The binder covers a largely nonpolar surface of its target: an alanine-rich helix, a short strand, the loops that follow them and part of a second helix. The target is an MPN domain-containing protein from unclassified Acidobacteriota, possibly just one domain of it, and the binder is a nanobody. All the structures and binding outcomes here are predicted by computation, and none is measured.

Target sequence: MASPAERHDAARLRTAPFVLPSALRQAMVAHARAAAPIECCGLLVGVGRRVMSLVPMRNVVESPTRFRIDDRAHIALQRALRATPALSIVGVYHSHPTGPSRPSPTDIAEAHYRGWLHVIVSLAGRPRVRGFVIEDGRAWPARLCTSDRAAGDG

Starting nanobody: EVQLVESGGGLVQAGGSLRLSCAASGRTSSIYSMGWFRQAPGKERTFVARITWSGGRTYYADSVKGRFTISRDNAKNTVYLQMNSLKPEDTAIYYCAARALNELGADQYYWGQGTQVTVSS

Predicted complex (target, then binder):
Amino acid sequence: MASPAERHDAARLRTAPFVLPSALRQAMVAHARAAAPIECCGLLVGVGRRVMSLVPMRNVVESPTRFRIDDRAHIALQRALRATPALSIVGVYHSHPTGPSRPSPTDIAEAHYRGWLHVIVSLAGRPRVRGFVIEDGRAWPARLCTSDRAAGDG
Amino acid sequence: EVQLVESGGGLVQAGGSLRLSCAASGRTSSIYSMGWFRQAPGKERTFVARITWSGGRTYYADSVKGRFTISRDNAKNTVYLQMNSLKPEDTAIYYCAARALNELGADQYYWGQGTQVTVSS
């Protein structure tokens, strides 16, 4: 079992903010609306906990309740990022066209990358954008800030 | 780049019909779906109908199911929206949309300039 110090460090990392600028949240909502009634999805590119750009991806299963990013497109992005070593894939987003802004049990079961930001865009009613870290079969809410000043001690 | 040109909008009485057309031009070989969205005054743009290029699978908003039919002519890179039993609530600017993949495989979407549909009571 994890020691008290290890549990404290894990909790602190899960509560540390991610930076997701308002323009990128708006771009996610636009993608979700363009893909509806099918779930949209895409990858988040940035540095550490700061998201700097979105890479919208096709949902190859074309489902209103499930998503899958084409493996070739994922690999192509990884290769393209080799030219800019400071950037990496830091997370994933997808939409729930009619469901809430929470990860489904399937979303949790299929999350395989530790430390990634998972963003859920719900179009049920007024659009909502929420972030999560998914690890060890659980989802933890992630604090989202719009800029480094809001995320840091400023 | 992909350009989309809508046509077929206009003024019609409730209960009437209109057929919208949207022609795609430019780099069209990577288009995988096309569809229609609409925006009423003071409202957000909302989904109406979509058709996939391969397989011709169609999707409709609940508010238009049974009244609207989307179809395609792949040889002309054109989609059509047949709108029957029109209601005043259908009044909006109708936008054609296309989704395509770029060279990286990233999902790209394109919009037309819109065509006005006005349904009078």
């Amino acid at each position: 079992m994890a020691s008290p110090a290890e549990r404290h460090d894990a909790a602190r990392l899960r509560t540390a903010p991610f930076v997701l600028p308002s323009a990128l949240r708006q771009a996610m909502v636009a993608h979700a609306r363009a893909a509806a009634p099918i779930e949209c999805c895409g990858l988040l590119v940035g540095v550490g906990r700061r998201v700097m750009s979105l890479v919208p991806m096709r949902n190859v299963v074309e489902s209103p309740t499930r998503f899958r990013i084409d493996d070739r497109a994922h690999i192509a992005l990884q290769r393209a990022l080799r030219a800019t070593p400071a950037l990496s894939i830091v997370g994933v987003y997808h939409s729930h066209p009619t469901g809430p802004s929470r990860p489904s049990p399937t979303d949790i079961a299929e999350a395989h990358y530790r430390g990634w930001l998972h963003v859920i865009v719900s179009l049920a009613g007024r659009p909502r954008v929420r972030g999560f870290v998914i690890e060890d079969g659980r989802a933890w809410p992630a604090r989202l800030c719009t800029s480094d000043r809001a995320a840091g001690d400023g | 780049e992909v350009q989309l040109v809508e046509s077929g909008g206009g003024l019609v009485q409730a209960g009437g019909s209109l057929r919208l057309s949207c022609a795609a031009s430019g780099r069209t070989s990577s288009i995988y779906s096309m569809g229609w969205f609409r925006q009423a005054p003071g409202k957000e743009r909302t989904f109406v109908a979509r058709i996939t290029w391969s397989g011709g699978r169609t999707y409709y908003a609940d508010s238009v199911k049974g009244r609207f039919t989307i179809s395609r002519d792949n040889a002309k890179n054109t989609v059509y929206l047949q709108m029957n039993s029109l209601k005043p609530e259908d009044t909006a600017i109708y936008y054609c949309a296309a989704r395509a993949l770029n060279e990286l495989g990233a999902d790209q979407y394109y919009w037309g300039q819109g065509t006005q549909v006005t349904v009078s009571s």

Residues are numbered sequentially along each chain, with no antibody numbering scheme. Each candidate mutates the current lead, initially the starting nanobody, and is compared with it.

## Candidate 1

Q: Binder Y109, in CDR3, rests against target H31 and A34. What's the verdict on Y109->D?

A: Unfavourable, with weaker predicted binding. The variant cannot be placed reliably on the target. A short, charged side chain is probably a poor substitute for a ring covering this helix.

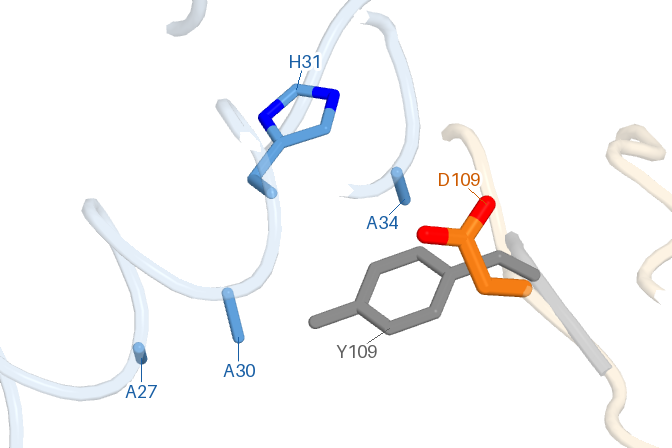
Y109->D laid onto the earlier pose near target H31 and A34, with the old side chain gray, the new one orange and target residues blue. Throughout, dashed lines are the polar contacts of just the one model drawn; only those that persist from model to model count as bonds in the text.

## Candidate 2

Q: Binder Y59, in CDR2, lies against target P37 and I38. What is the expected affinity change for Y59->I?

A: An increase, and this becomes the lead. Isoleucine keeps both contacts and may fit these nonpolar loop residues more neatly. Binder R50 also trades hydrogen bonds to the backbone of target A35 and A36 for a salt bridge with target E62.

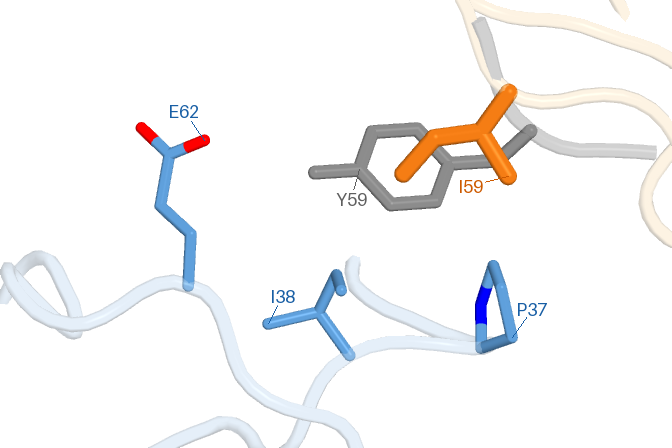
Y59->I with target P37, I38 and E62.

## Candidate 3

Q: Binder D107, in CDR3, hydrogen-bonds to target H31, forms a backbone-to-backbone hydrogen bond with P56, and touches P56, M57 and R58. Is D107->M harmful or helpful?

A: Very harmful, the prediction says, and no dependable binding arrangement emerges. Methionine cannot reproduce the carboxylate's bond to H31, which may anchor CDR3.

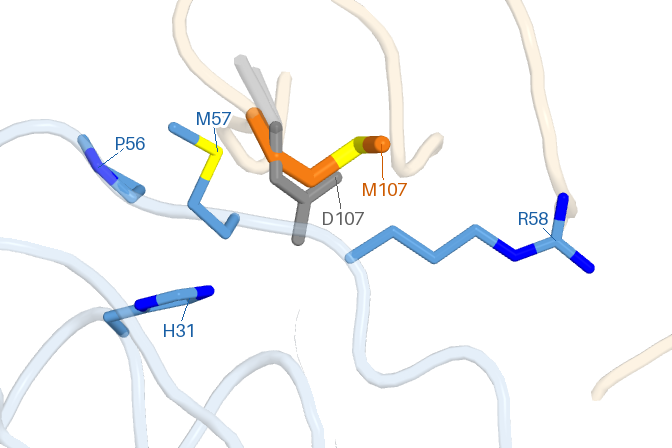
D107->M laid onto the earlier pose near target H31, P56, M57 and R58.

## Candidate 4

Q: Binder L104, in CDR3, leans on target A76 in the second helix. Is L104->R likely to be harmful to binding?

A: Yes, likely very harmful. The model finds no convincing placement. A long, charged side chain seems ill suited to a small nonpolar contact.

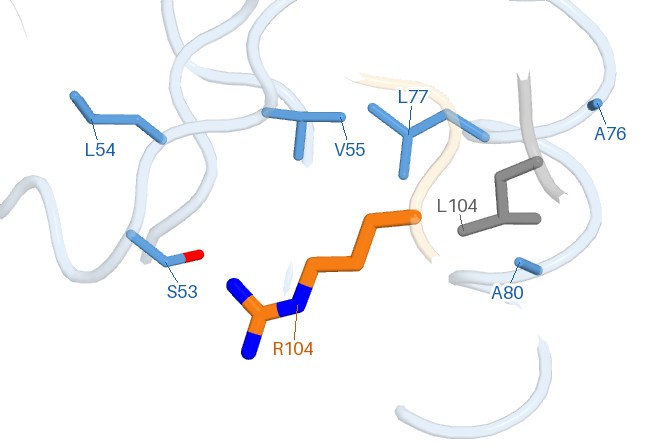
L104->R laid onto the earlier pose near target V55, A76, L77 and A80.

## Candidate 5

Q: Binder I59 covers target P37 and I38. What's the verdict on I59->R?

A: Strongly unfavourable, with far weaker predicted binding. How the variant would sit is uncertain. The proline and isoleucine presumably need a nonpolar partner, and the nearby acidic target E62 does not rescue arginine.

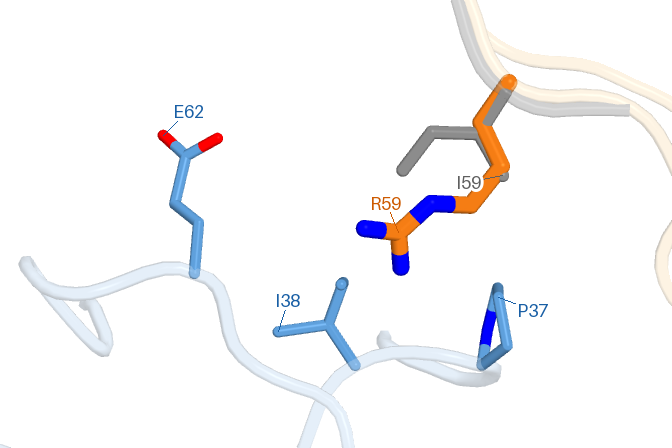
I59->R laid onto the earlier pose near target P37, I38 and E62.

## Candidate 6

Q: Binder A106, in CDR3, only grazes target V55, P56 and M57. What is the expected affinity change for A106->F?

A: A large increase, so F106 joins I59 in the lead. The ring settles against target V55, M57 and L77. It probably fills a hydrophobic space between the strand and second helix that alanine leaves mostly empty.

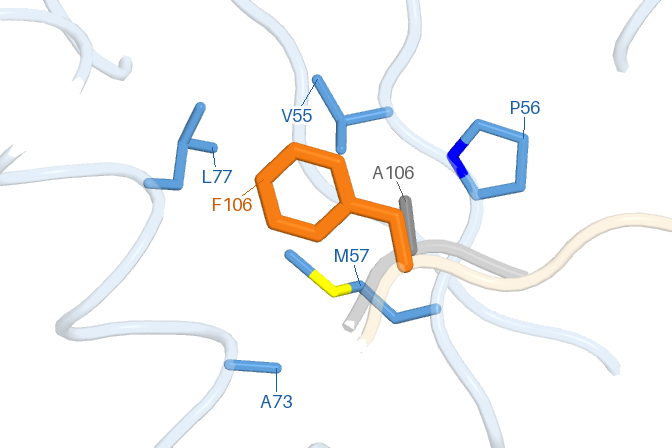
A106->F with target V55, P56, M57, A73 and L77.

## Candidate 7

Q: Binder R99, in CDR3, touches target A35. Is R99->L harmful or helpful?

A: Very harmful, going by the model. Leucine makes no consistent contact with the target, while binder F37 loses target A34 and binder L104 loses target A76. A branched, wholly nonpolar side chain here may unsettle the wider interface.

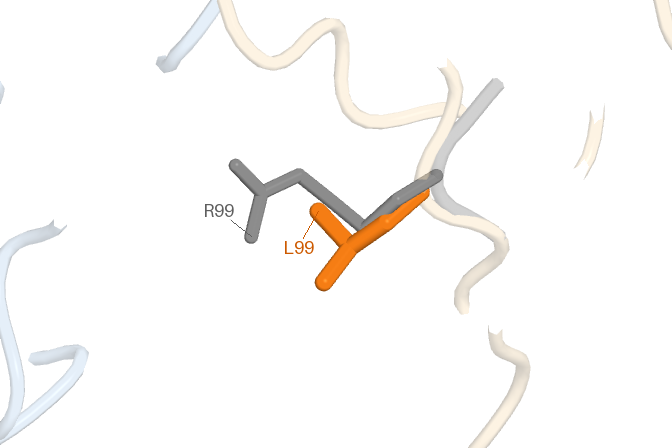
R99->L with the old binder laid onto the new pose and no target residue near enough to draw.

## Candidate 8

Q: In the current lead, binder I59 sits against target I38. Is I59->V likely to be harmful to binding?

A: Yes, likely harmful. Valine merely brushes target P37. One carbon shorter than isoleucine, it seems to lack the reach for this loop.

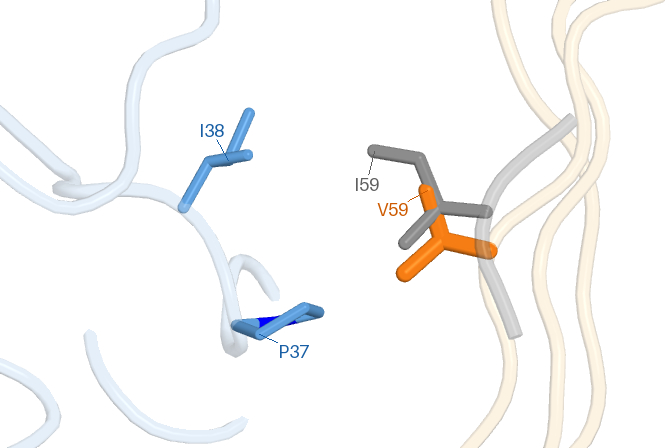
I59->V with target P37 and I38.

## Candidate 9

Q: Binder G56, in CDR2, has no regular contact with the target. What's the verdict on G56->D?

A: Neutral. Predicted binding is about the same, and the lead keeps glycine. Aspartate stays clear of the target too, which probably explains the tolerance. Binder R50 swaps its salt bridge with target E62 for backbone hydrogen bonds to A34, A35 and A36, suggesting that either arrangement can serve.

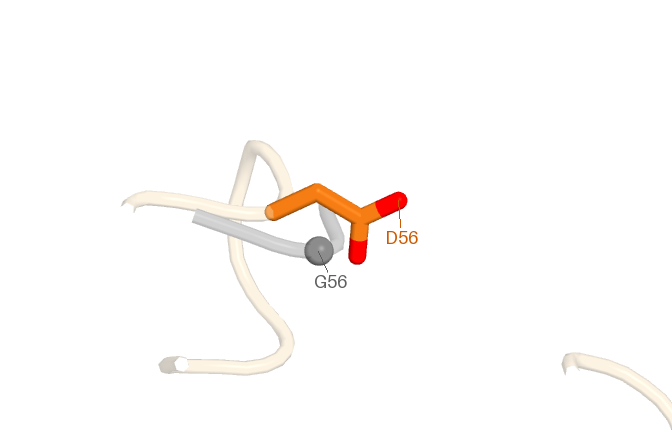
G56->D, with no target residue close enough to draw.

## Candidate 10

Q: Binder Y109 now spans target A30, H31 and A34. What is the expected affinity change for Y109->A?

A: A decrease. Alanine has no lasting hold on the target. The helix's small side chains offer a fairly flat surface, which a methyl group is presumably too short to cover.

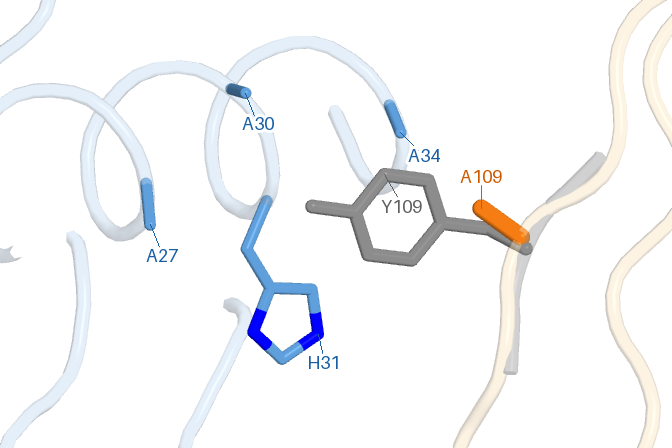
Y109->A with target A27, A30, H31 and A34.

## Candidate 11

Q: Binder L104 still meets target A76. Is L104->F harmful or helpful?

A: Harmful, as modelled. The ring only skims target A73 and A76. Nonpolar character alone appears insufficient here, and leucine's smaller, branched shape may sit better on the helix.

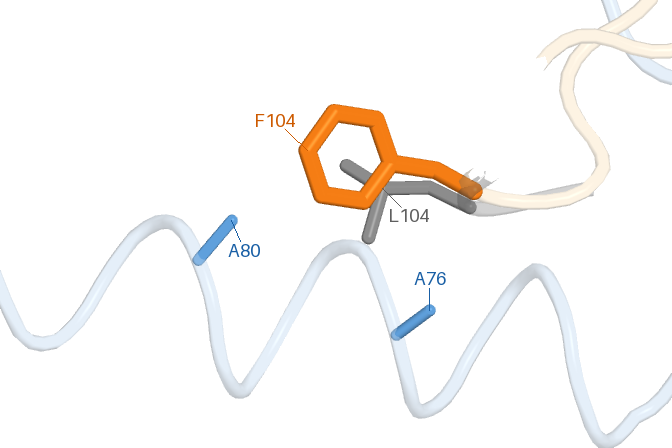
L104->F with target A76 and A80.

## Candidate 12

Q: Binder F106 nestles among target V55, M57 and L77. Is F106->I likely to be harmful to binding?

A: Yes, likely harmful. Isoleucine touches target V55 and P56 but misses M57 and L77, and binder L104 loses target A76. Bridging the strand and helix seems to take the ring's reach.

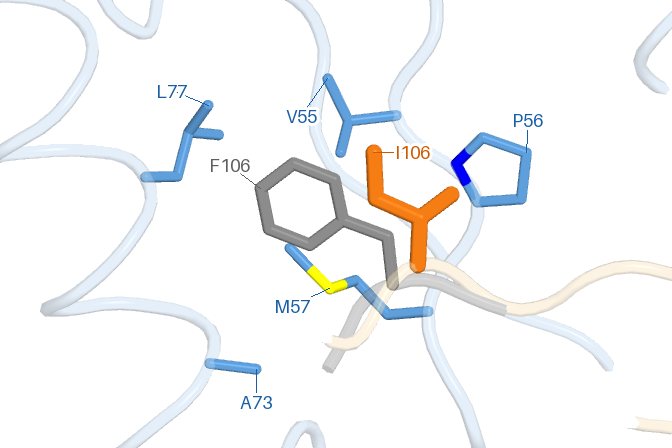
F106->I with target V55, P56, M57, A73 and L77.

## Candidate 13

Q: Binder Y109 lies across target A30, H31 and A34. What's the verdict on Y109->M?

A: Unfavourable, with binding predicted to weaken. Methionine keeps only A34, and binder D107 loses its hydrogen bond to target H31. A flexible chain probably covers less helix than tyrosine and may give the neighbouring bond less support.

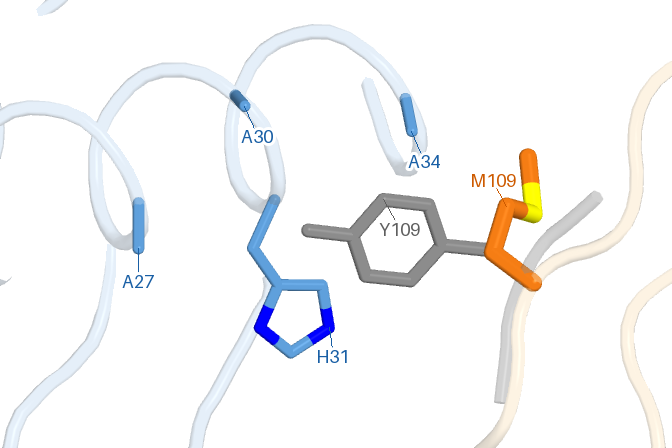
Y109->M with target A27, A30, H31 and A34.

## Candidate 14

Q: Binder R99 rests on target A35. What is the expected affinity change for R99->Q?

A: An increase, and Q99 is carried forward with I59 and F106. Glutamine keeps the A35 contact. Binder R50 leaves target E62, touching A35 and hydrogen-bonding to the backbone of A34 and A36, while binder F37 loses target A34. Given leucine's result, this position may prefer a slender side chain with a polar tip, and dropping the charge may help R50 settle nearby.

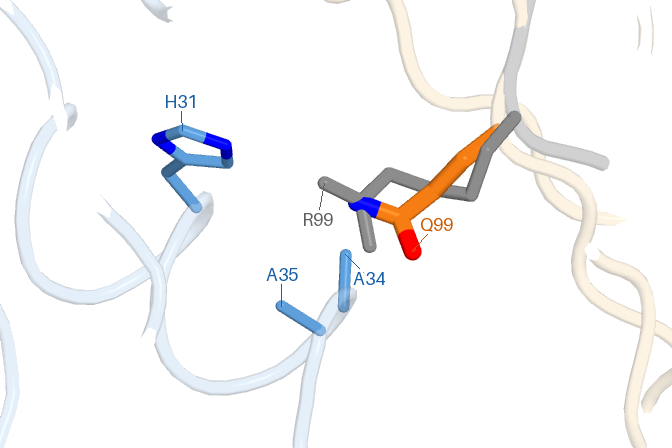
R99->Q with target H31, A34 and A35.

## Candidate 15

Q: Binder Y32, in CDR1, lies along target R58. Is Y32->V harmful or helpful?

A: Harmful, by prediction. Valine hardly reaches R58, and binder T52 and R57 lose their hydrogen bonds to target E62. New contacts with target A34 and A35 do not compensate. A broad aromatic face probably suits the arginine better.

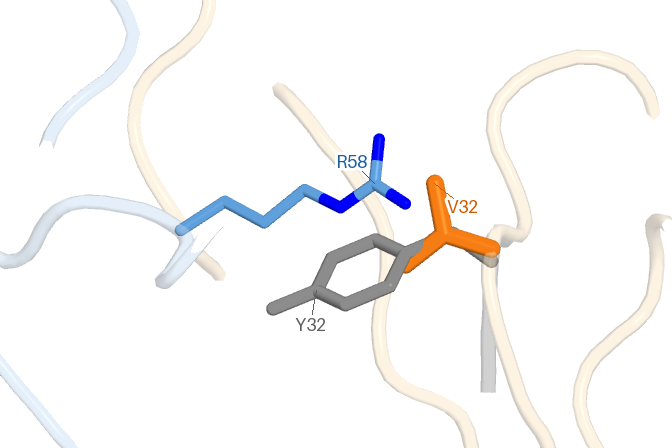
Y32->V with target R58.

## Candidate 16

Q: Binder T52, in CDR2, both hydrogen-bonds to target E62 and presses against it. Is T52->N likely to be harmful to binding?

A: Yes, likely harmful. Asparagine keeps a hydrogen bond but loses the close packing, and binder Q99 loses target A35. Threonine's compact shape may matter alongside its hydroxyl.

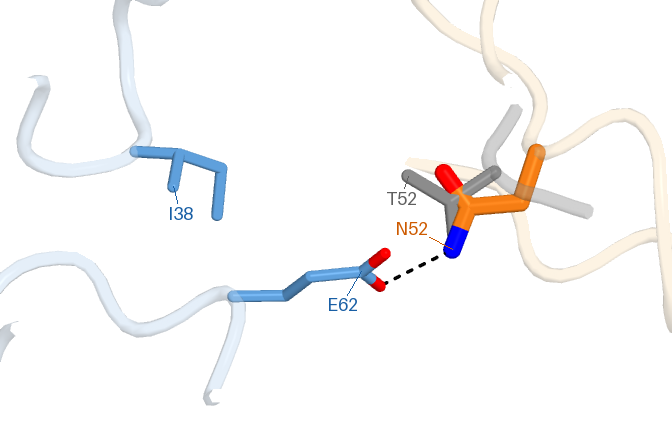
T52->N with target I38 and E62.

## Candidate 17

Q: Binder Y109 continues to cover target A30, H31 and A34. What's the verdict on Y109->F?

A: Unfavourable, with weaker computed binding. The ring keeps H31 and A34 but exchanges A30 for A35. Binder T52 loses target E62 and binder Q99 loses A35, though binder F37 and R50 gain contacts with A34 and A35 respectively. The missing hydroxyl may alter how the ring sits, but it shows no hydrogen bond to the target, so the contacts explain this only partly.

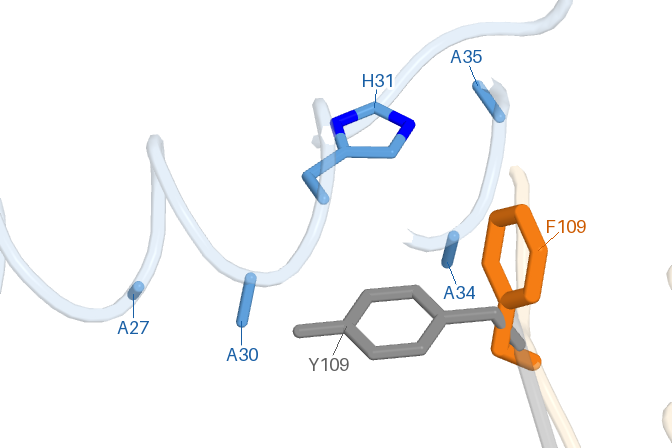
Y109->F with target A30, H31, A34 and A35.

## What this target wants

The best design is candidate 14, carrying Y59->I + A106->F + R99->Q. It is predicted to bind far better than the starting nanobody, and its interface is modelled with confidence.

Final nanobody: EVQLVESGGGLVQAGGSLRLSCAASGRTSSIYSMGWFRQAPGKERTFVARITWSGGRTIYADSVKGRFTISRDNAKNTVYLQMNSLKPEDTAIYYCAAQALNELGFDQYYWGQGTQVTVSS

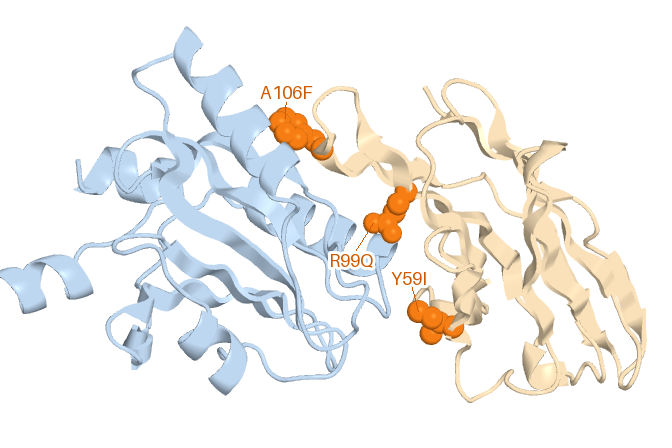
The whole final complex, with the target pale blue, the binder pale orange and the side chains that differ from the start as orange spheres.

The predictions favour nonpolar side chains sized to each patch. Binder position 106 does best with phenylalanine, reaching target V55, M57 and L77, and this brings the largest predicted gain. Position 59 prefers isoleucine against target P37 and I38, and position 104 prefers leucine against target A76. Tyrosine is favoured at 32, beside target R58, and at 109, where it outperforms every replacement tried over target A30, H31 and A34.

Among polar binder residues, the predictions favour aspartate at 107 for target H31, threonine at 52 for target E62, and glutamine at 99 beside target A35. Binder R50 and R57 add hydrogen bonds to the target backbone, and framework residues F47 and W111 add nonpolar contacts, though none of these is tested by mutation.

The predictions argue against charge at binder positions 59, 104 and 109, against trimming side chains that already fit, and against assuming that more hydrophobic bulk always helps. Leucine at 99 and methionine at 107, both nonpolar replacements for charged residues, bring large predicted losses.